The surface this binder covers is a helix, the short loop and strand that follow it, and one face of the next helix, where aromatic rings lie beside charged side chains. It belongs to a transcriptional regulator HTH-type FeoC domain-containing protein from Cyanophyceae, possibly just one domain of it. The binder is a nanobody, numbered sequentially along its chain. All structures and binding outcomes here come from computation, and none has been measured.

Target: MILTEIQNFLINYHRVSLAEMEQHFHMDGDALRQMLNKLIKKGRVRKLSKAEKCHSCTSCNPETLEFYEWIDRASH

Starting nanobody: QVQLAESGGGLVQPGGSLRLSCSASGGDFISFILGWYRQAPGKQRELVASIPAGDTRGTNYADSVKGRFTISRDNVEKRVYLEMNNLKPEDTAVYYCNAKRPFSEYWGQGTQVTVSS

Folding the sequences together gives this model.
């Protein structure tokens, strides 16, 4: 239900911030992190490192932004 | 800031071909839904083709261009393309590059395509 919607959001945009998900789903970041951790454990999503964030944006503050990326290798 | 720039428009005879290109600067290109829109005089702007973020699956086309137009993206060069084949006078329009995020949408200034003998 909501976990499927979060998964589809990540599939559609490939890479999203926690702030974008908070705004889209009207959910608290801690609740979102718990659901994202389930997807990470299943190998469907990963959290970007600080180094990866620096390469993706020249004007962002990588210390404060959390980005999650869809892994295009869904299990059977 | 995200900026989009179209090129490749022009005047072409019916049955001809054109390749539109759109370059993007700023933002995280791989994470945009990209599209081409067109607007003919006196008509509403309409979707021509779209391609999802990430890798190139799930492309979508207007019925009037299926089989003639192909959208593609180059995530390394940060470009989106529209290959237009077997062009018809009704394809005459200003073509706009579009990039979408969940709460942001960006447009280029447009490039004119004119199909006339």
């Amino acid at each position: 239900m909501i976990l499927t919607e979060i998964q589809n959001f990540l599939i559609n945009y490939h890479r999203v911030s926690l702030a974008e998900m908070e705004q889209h789903f009207h959910m608290d970041g801690d609740a979102l992190r718990q659901m994202l951790n389930k997807l990470i454990k299943k190998g469907r999503v990963r959290k970007l490192s600080k180094a990866e964030k620096c390469h993706s944006c020249t004007s962002c503050n990588p210390e404060t932004l959390e980005f999650y990326e869809w892994i295009d290798r869904a299990s059977h | 800031q995200v900026q989009l720039a179209e090129s490749g428009g022009g005047l072409v005879q019916p049955g001809g071909s054109l390749r539109l290109s759109c370059s993007a600067s700023g933002g995280d290109f791989i994470s945009f839904i990209l599209g081409w829109y067109r607007q003919a005089p006196g008509k509403q702007r309409e979707l021509v083709a779209s391609i999802p973020a990430g890798d190139t699956r799930g492309t979508n086309y207007a019925d009037s261009v299926k089989g003639r137009f192909t959208i593609s993206r180059d995530n390394v060069e940060k470009r989106v393309y529209l290959e237009m084949n077997n062009l018809k006078p009704e394809d005459t329009a200003v073509y706009y590059c579009n990039a979408k995020r969940p709460f942001s949408e960006y447009w280029g200034q447009g490039t004119q395509v004119t199909v006339s003998s």

Each mutant is compared with the parent sequence, meaning the best design so far. Changes are always in the nanobody, whose binding loops are CDR1, CDR2 and CDR3.

The first mutant combines Ser31Asn and Ile33Pro in CDR1 with Asp55Tyr in CDR2. Ser31 grazes the target's Tyr13 and Arg15, Ile33 rests on Tyr13, and Asp55 has no steady partner. Predicted binding worsens, and no reliable pose emerges. Proline is a plausible culprit, since it restricts the backbone and removes an amide hydrogen.

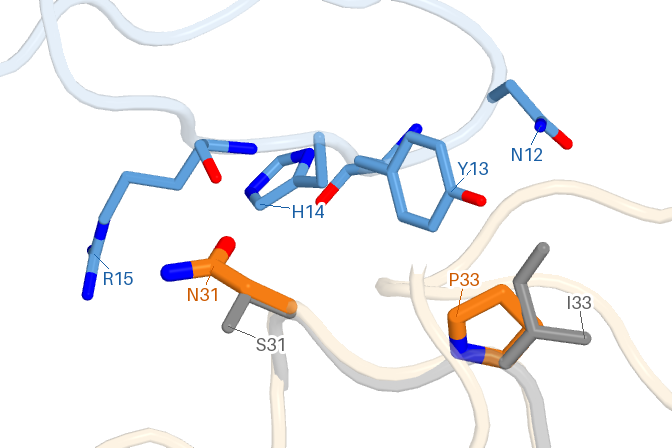
Ser31Asn and Ile33Pro, overlaid on the parent's pose near target residues Asn12 to Arg15, with old side chains gray, new ones orange and the target's blue. The close-ups each come from a single predicted structure, whose polar contacts are dashed; the text goes by what most predictions agree on, which may be fewer bonds.

Gly27Thr and Asp28Gln both fall in CDR1. Gly27 makes no lasting contact, while Asp28 forms a salt bridge with the target's Arg15. The computed effect on binding is unfavorable, and the placement becomes uncertain. Losing the charge could matter, but so could losing glycine's flexibility.

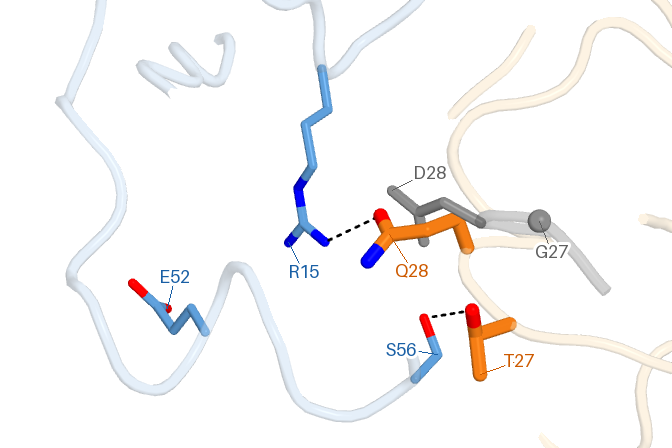
Asp28Gln and Gly27Thr beside the target's Arg15, Glu52 and Ser56.

Ser31Ile alters the lightly engaged serine, and Arg101Lys alters a CDR3 arginine that pairs with the target's Glu20 and hydrogen-bonds to the backbone of Arg15. Modelled with the target, this mutant seems a much weaker binder and finds no convincing pose. Lysine keeps the charge, but probably cannot serve both partners as arginine's broad guanidinium group does.

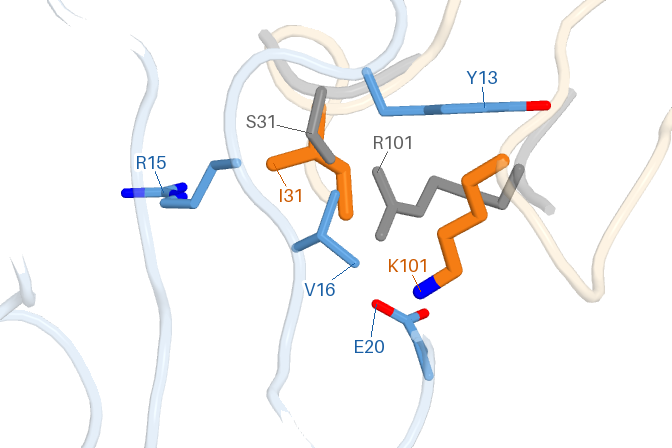
Arg101Lys and Ser31Ile with the target's Tyr13, Arg15, Val16 and Glu20.

Next come Gly54Pro and Phe103Tyr. Gly54 in CDR2 brushes the target's His14, and Phe103 in CDR3 lies against its Glu20, Gln23 and His24. Introduced into the parent sequence, they produce a large loss in predicted binding, with no dependable structure. Proline may distort the loop, or the added hydroxyl may fit poorly against the helix.

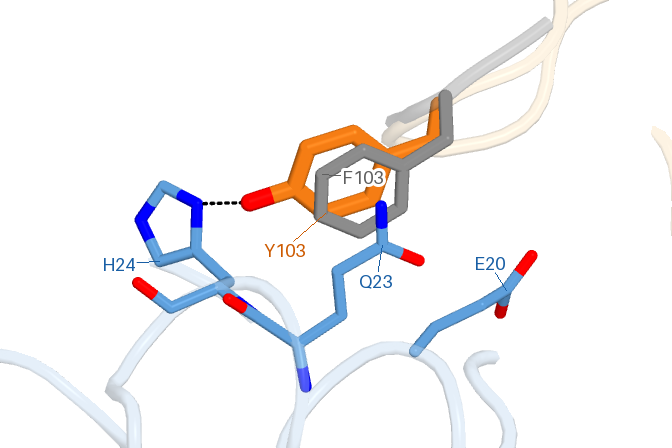
Phe103Tyr against the target's Glu20, Gln23 and His24.

Gly27Phe and Ile33Tyr put aromatic rings in place of the unengaged glycine and the isoleucine on the target's Tyr13. With them, the nanobody is expected to grip far worse. Its position is unresolved, so crowding around Tyr13 is only a guess.

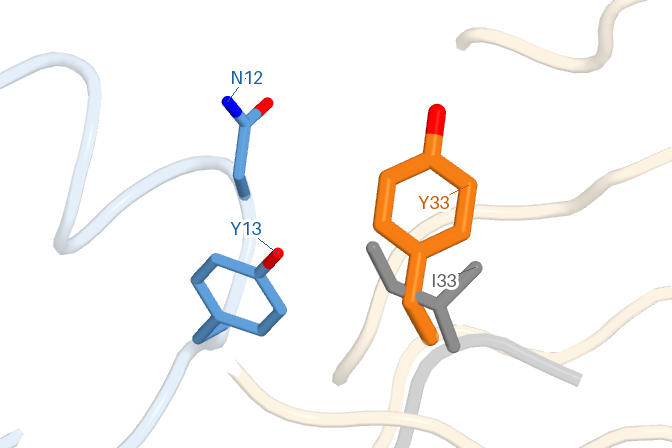
Ile33Tyr near the target's Asn12 and Tyr13.

Pro102Ala and Phe103Leu change neighbors in CDR3. Pro102 nestles against the target's Phe9, Tyr13 and Glu20, while Phe103 covers the adjoining helix face. Predicted binding falls sharply, and the complex cannot be placed with confidence. Both replacements are smaller and likely fill the site less well, and alanine also gives up proline's rigidity.

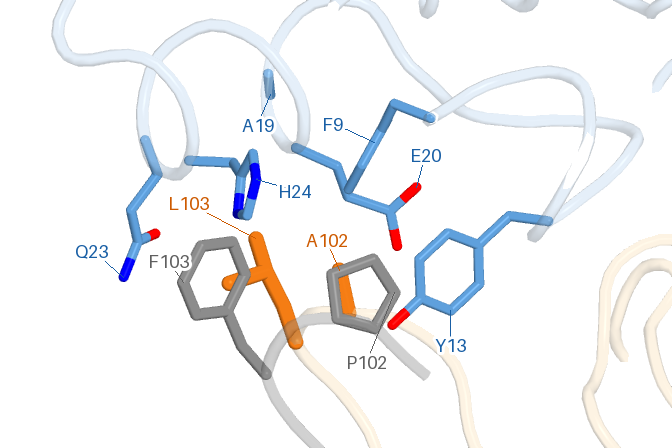
Pro102Ala and Phe103Leu among the target's Phe9, Tyr13, Glu20, Gln23 and His24.

Ser31Lys is paired with Phe103Tyr, replacing the serine near the target's Arg15 and the ring against its Glu20, Gln23 and His24. The computed effect is strongly unfavorable, again without a trustworthy pose. Lysine might be repelled by Arg15, though tyrosine at 103 has now appeared in two large losses.

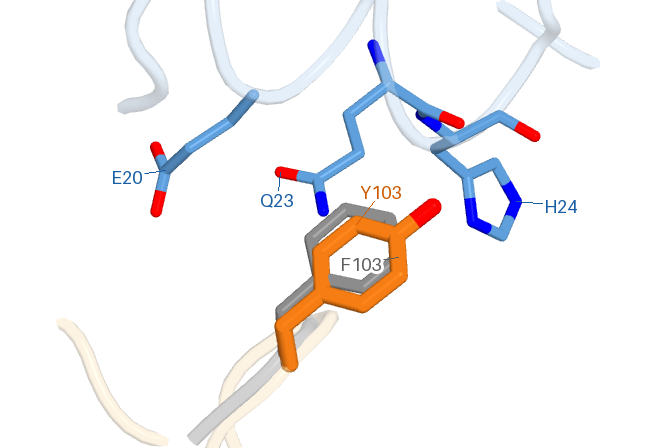
Phe103Tyr beside the target's Glu20, Gln23 and His24.

Leu34Met in CDR1 comes with Pro52Thr and Gly58Arg in CDR2. None of the old residues touches the target consistently. In the model this mutant appears a stronger binder, and it becomes the parent sequence. Thr52 now sits against the target's Asn12 and Arg58 against its Ile11, while the nanobody's unchanged Thr56 gains a hydrogen bond to Asp72. Met34 stays out of contact. A broader CDR2 footprint probably explains the gain, although no single change can be credited.

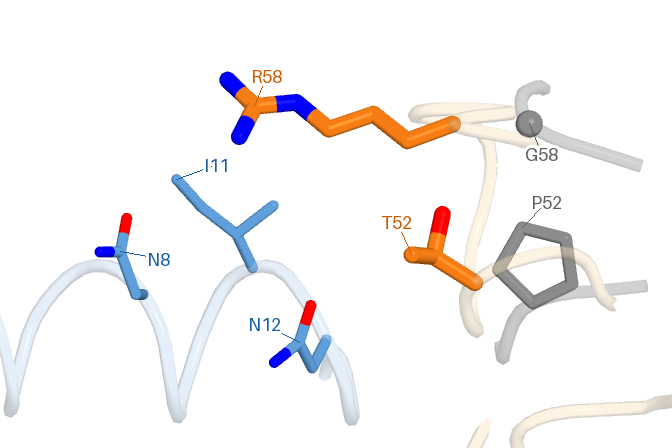
Pro52Thr and Gly58Arg near the target's Asn8, Ile11 and Asn12.

Asp28Glu lengthens the acid paired with the target's Arg15, and Thr52Ser removes a methyl group from the residue on its Asn12. Together they produce a loss in predicted binding. Glu28 keeps the salt bridge and adds a hydrogen bond to the target's Ser56, but Ser52 only skims Asn12. The lost packing may outweigh the new bond, or the longer acid may carry its own cost.

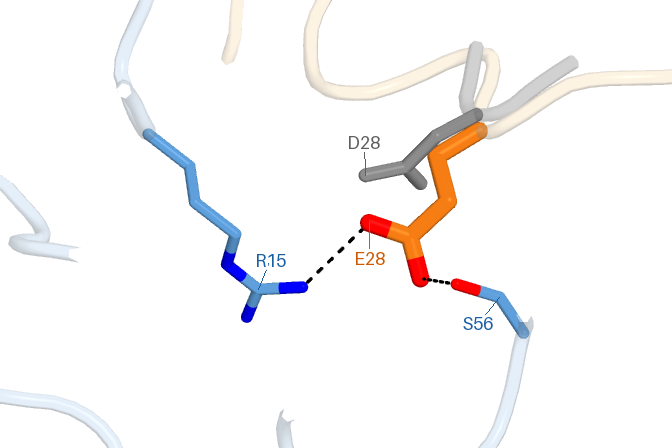
Asp28Glu with the target's Arg15 and Ser56.

Asp28Phe and Arg101Tyr exchange the charged partners of the target's Arg15 and Glu20 for aromatic rings. The nanobody is predicted to hold on far less well, and no clear pose remains. Neither ring can form a salt bridge, and tyrosine is unlikely to reproduce arginine's bond to the target backbone at the same time as reaching Glu20.

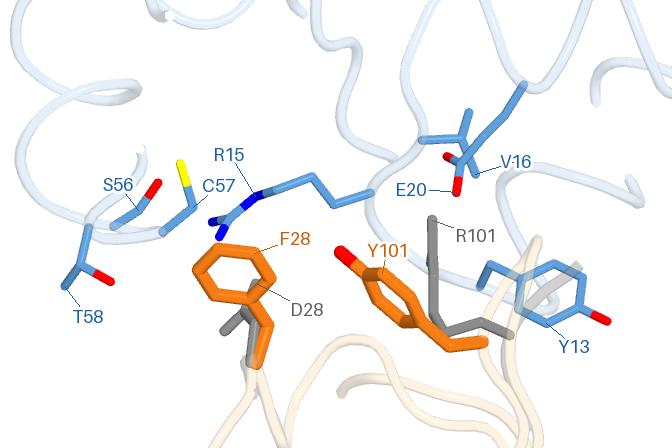
Asp28Phe and Arg101Tyr, overlaid on the parent's pose near the target's Tyr13, Arg15, Glu20 and Ser56.

Thr56Val accompanies Arg101Gly. Thr56 leans on the target's Ile11 and hydrogen-bonds to Asp72 through both backbone and side chain, while Arg101 links the target's Glu20 and Arg15. Computed binding worsens greatly, leaving the arrangement uncertain. Valine keeps threonine's shape without its hydroxyl and glycine has no side chain, so polar anchors are probably lost in both loops.

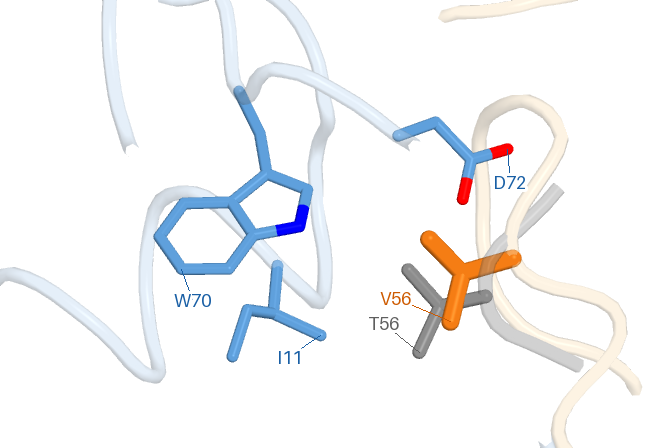
Thr56Val near the target's Ile11, Trp70 and Asp72.

Ile30Val shortens the CDR1 residue lying on the target's His14, and Pro102Thr replaces the ring set against its Phe9, Tyr13 and Glu20. The predicted effect is very unfavorable. Val30 loses His14, while Thr102 still meets both aromatics and hydrogen-bonds to Glu20. Elsewhere, Thr56 bonds to the target backbone at Ile11, and Arg101 both packs against Tyr13 and bonds to its backbone. However, Asp28 loses its salt bridge, Thr56 a bond to Asp72, and Phe103 its contact with His24. The interface seems to shift, and the new hydrogen bonds do not make up for it.

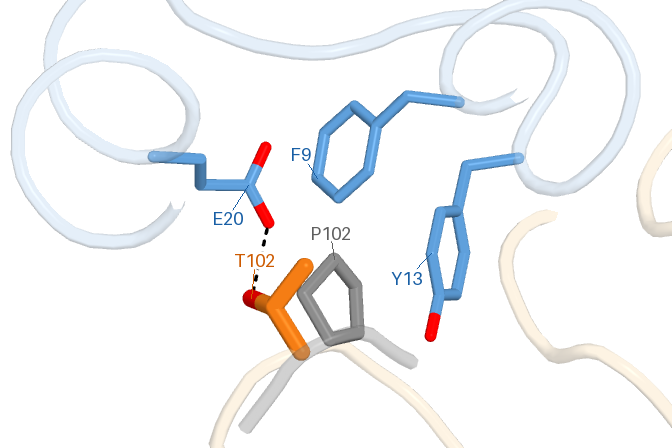
Pro102Thr with the target's Phe9, Tyr13 and Glu20.

Asp28Thr joins Phe103Tyr, changing the partner of the target's Arg15 and the ring on its Glu20, Gln23 and His24. The modelled mutant looks a far weaker binder and has no settled pose. Phe103Tyr has now fared badly with three different companions, which suggests the hydroxyl is unwelcome, though it is never tested alone.

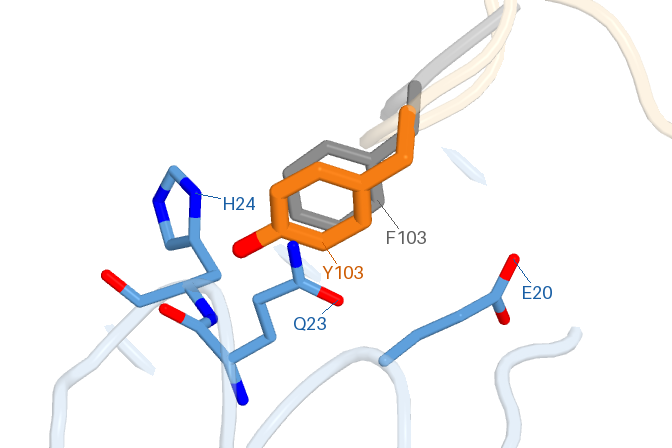
Phe103Tyr next to the target's Glu20, Gln23 and His24.

Thr52Pro restores the original proline where threonine meets the target's Asn12, and Thr56Asp puts an acid at the contact with its Ile11 and Asp72. In the parent sequence, the pair lowers predicted binding. Neither new residue keeps a steady contact. Arg58 also leaves Ile11, Ile33 loses its packing against Asn12, and Ala53 loses a backbone-to-backbone hydrogen bond with Asn12. Repulsion between Asp56 and the target's Asp72 could help explain this retreat of CDR2.

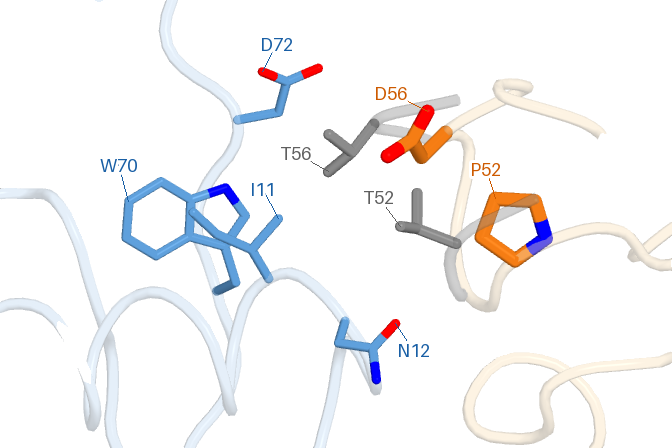
Thr56Asp and Thr52Pro near the target's Ile11, Asn12, Trp70 and Asp72.

Asp28Gln returns with Thr56Lys, altering the residues that hold the target's Arg15 and its Ile11 and Asp72. The expected grip is much poorer, and the model offers no firm placement. Lysine might seem a natural match for Asp72, but a long side chain may not fit where compact threonine does.

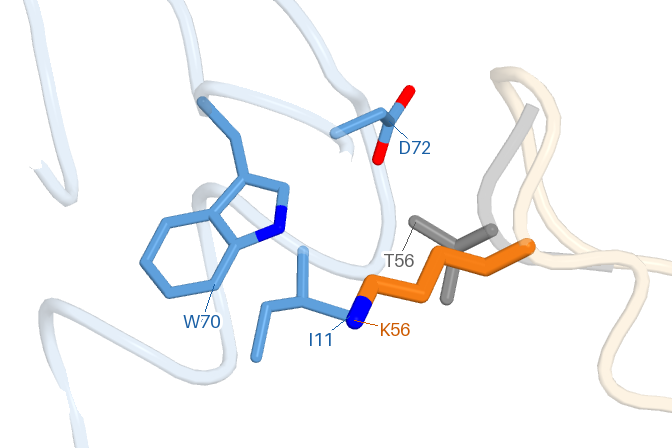
Thr56Lys with the target's Ile11, Trp70 and Asp72.

Ser31Asn and Asp55Tyr are now tried as a pair. Ser31 lightly contacts the target's Tyr13 and Arg15, and Asp55 just reaches its Asp72. Predicted binding improves, and both changes enter the parent sequence. Tyr55 packs against the target's His14, Asn31 grazes Tyr13, His14 and Arg15, and Arg101 adds a hydrogen bond to the backbone of Tyr13. Replacing an acid near Asp72 with a ring may be what helps. Asp28 loses its salt bridge, so that pairing appears dispensable here. The result also points to Ile33Pro as the trouble in the first mutant, although the parent has changed since then.

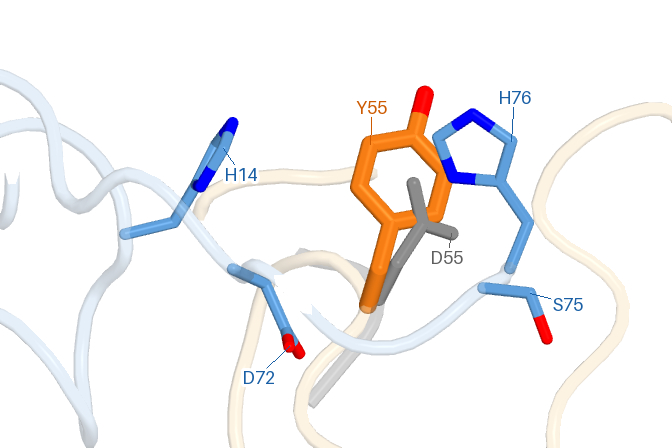
Asp55Tyr near the target's His14, Asp72, Ser75 and His76.

Ile30Leu reshapes the residue on the target's His14, and Ile33Ala trims the one on its Asn12 and Tyr13. The computed effect is favorable, and this becomes the parent sequence. Leu30 keeps His14 and Ala33 keeps Tyr13. Asn31 now hydrogen-bonds to His14, Thr52 reaches the target's Ile11, and Thr56 bonds to its Trp70, while Tyr55 comes away from His14. A smaller residue at 33 may let the loops settle closer, but the two changes cannot be separated.

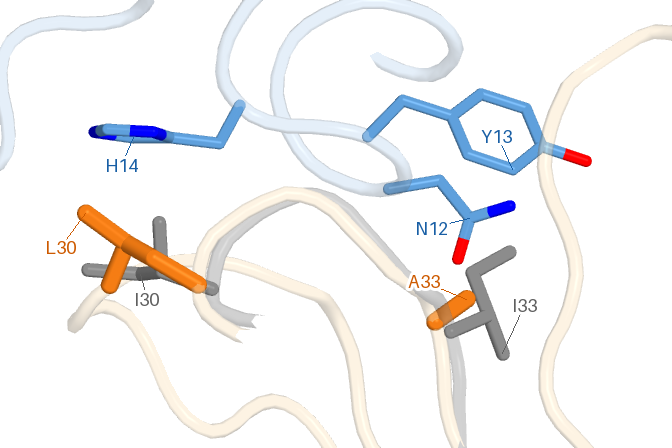
Ile33Ala and Ile30Leu with the target's Asn12, Tyr13 and His14.

Ala53Thr and Thr56Lys both lie in CDR2. Ala53 touches the target's Tyr13 and shares a backbone hydrogen bond with Asn12, while Thr56 engages its Ile11, Trp70 and Asp72. As modelled, this is seemingly a much weaker binder, with no credible pose. A branched residue at 53 could push the backbones apart, and lysine at 56 again accompanies a large loss.

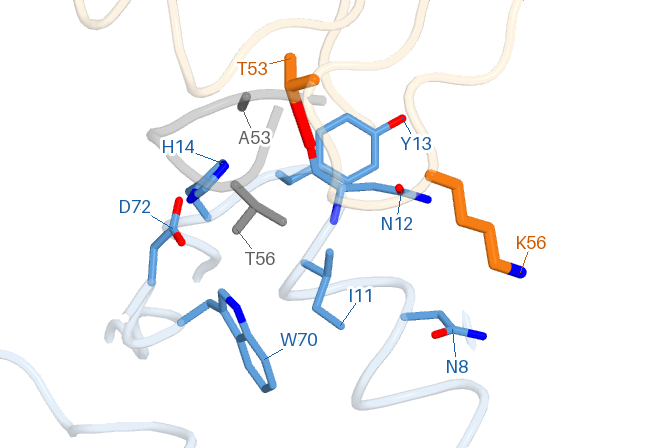
Ala53Thr and Thr56Lys among the target's Ile11, Asn12, Tyr13, Trp70 and Asp72.

Leu30Ile reverses the change at the target's His14, and Pro102Tyr enlarges the residue against its Phe9, Tyr13 and Glu20. They produce a steep drop in predicted binding, and the pose is no longer well defined. Earlier parents accommodated Ile30, so suspicion falls mainly on tyrosine, which is probably too bulky for proline's niche.

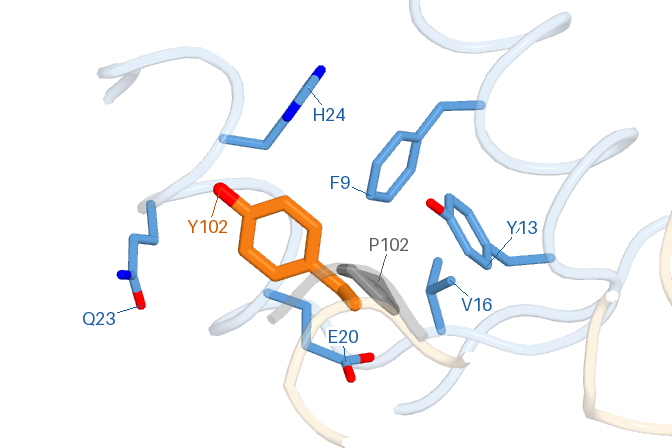
Pro102Tyr among the target's Phe9, Tyr13, Val16, Glu20 and His24.

The best design is therefore the parent sequence carrying Ile30Leu, Ser31Asn, Ile33Ala, Leu34Met, Pro52Thr, Asp55Tyr and Gly58Arg. It is predicted to bind far better than the starting nanobody, with a confidently modelled interface.

Final nanobody: QVQLAESGGGLVQPGGSLRLSCSASGGDFLNFAMGWYRQAPGKQRELVASITAGYTRRTNYADSVKGRFTISRDNVEKRVYLEMNNLKPEDTAVYYCNAKRPFSEYWGQGTQVTVSS

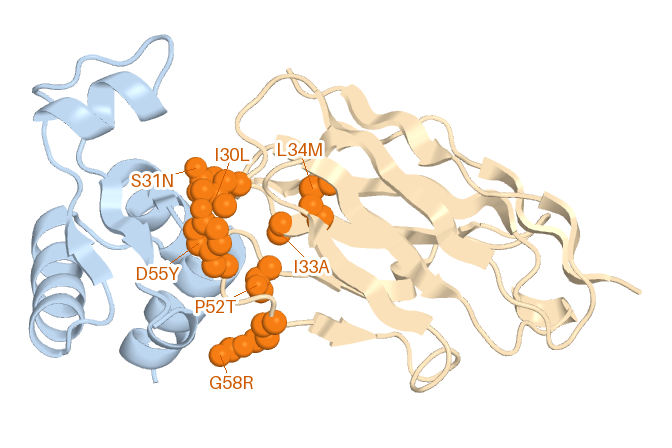
The final complex, with the target pale blue, the nanobody pale orange and the side chains that differ from the start as orange spheres.

For this target, the predictions favor keeping CDR3 intact: arginine at 101 to reach the target's Glu20 and the backbone of Tyr13 and Arg15, compact proline at 102 against Phe9 and Tyr13, and phenylalanine at 103 on Glu20, Gln23 and His24. Every mutant that altered these positions lost heavily, even with conservative replacements, though each also carried another change.

In CDR2, they favor threonine at 52 against the target's Ile11 and Asn12, alanine at 53 where the backbones meet, and arginine at 58 lying on Ile11. Position 56 suits threonine, which can pack on Ile11 while hydrogen-bonding to Trp70 and, through its backbone, to Asp72. In CDR1, they favor leucine at 30 and asparagine at 31 around the target's His14, with a small alanine at 33 on Tyr13. Met34 and Tyr55 arrived with gains but have no clear role in the final contacts.

The predictions argue against proline or a large ring at 33, extra bulk at 53 or 102, a hydroxyl on the ring at 103, and either charge at 56. They also discourage choosing changes just to add a hydrogen bond or salt bridge, since a close fit of all three loops around the target's Ile11 to Arg15 seems to matter more.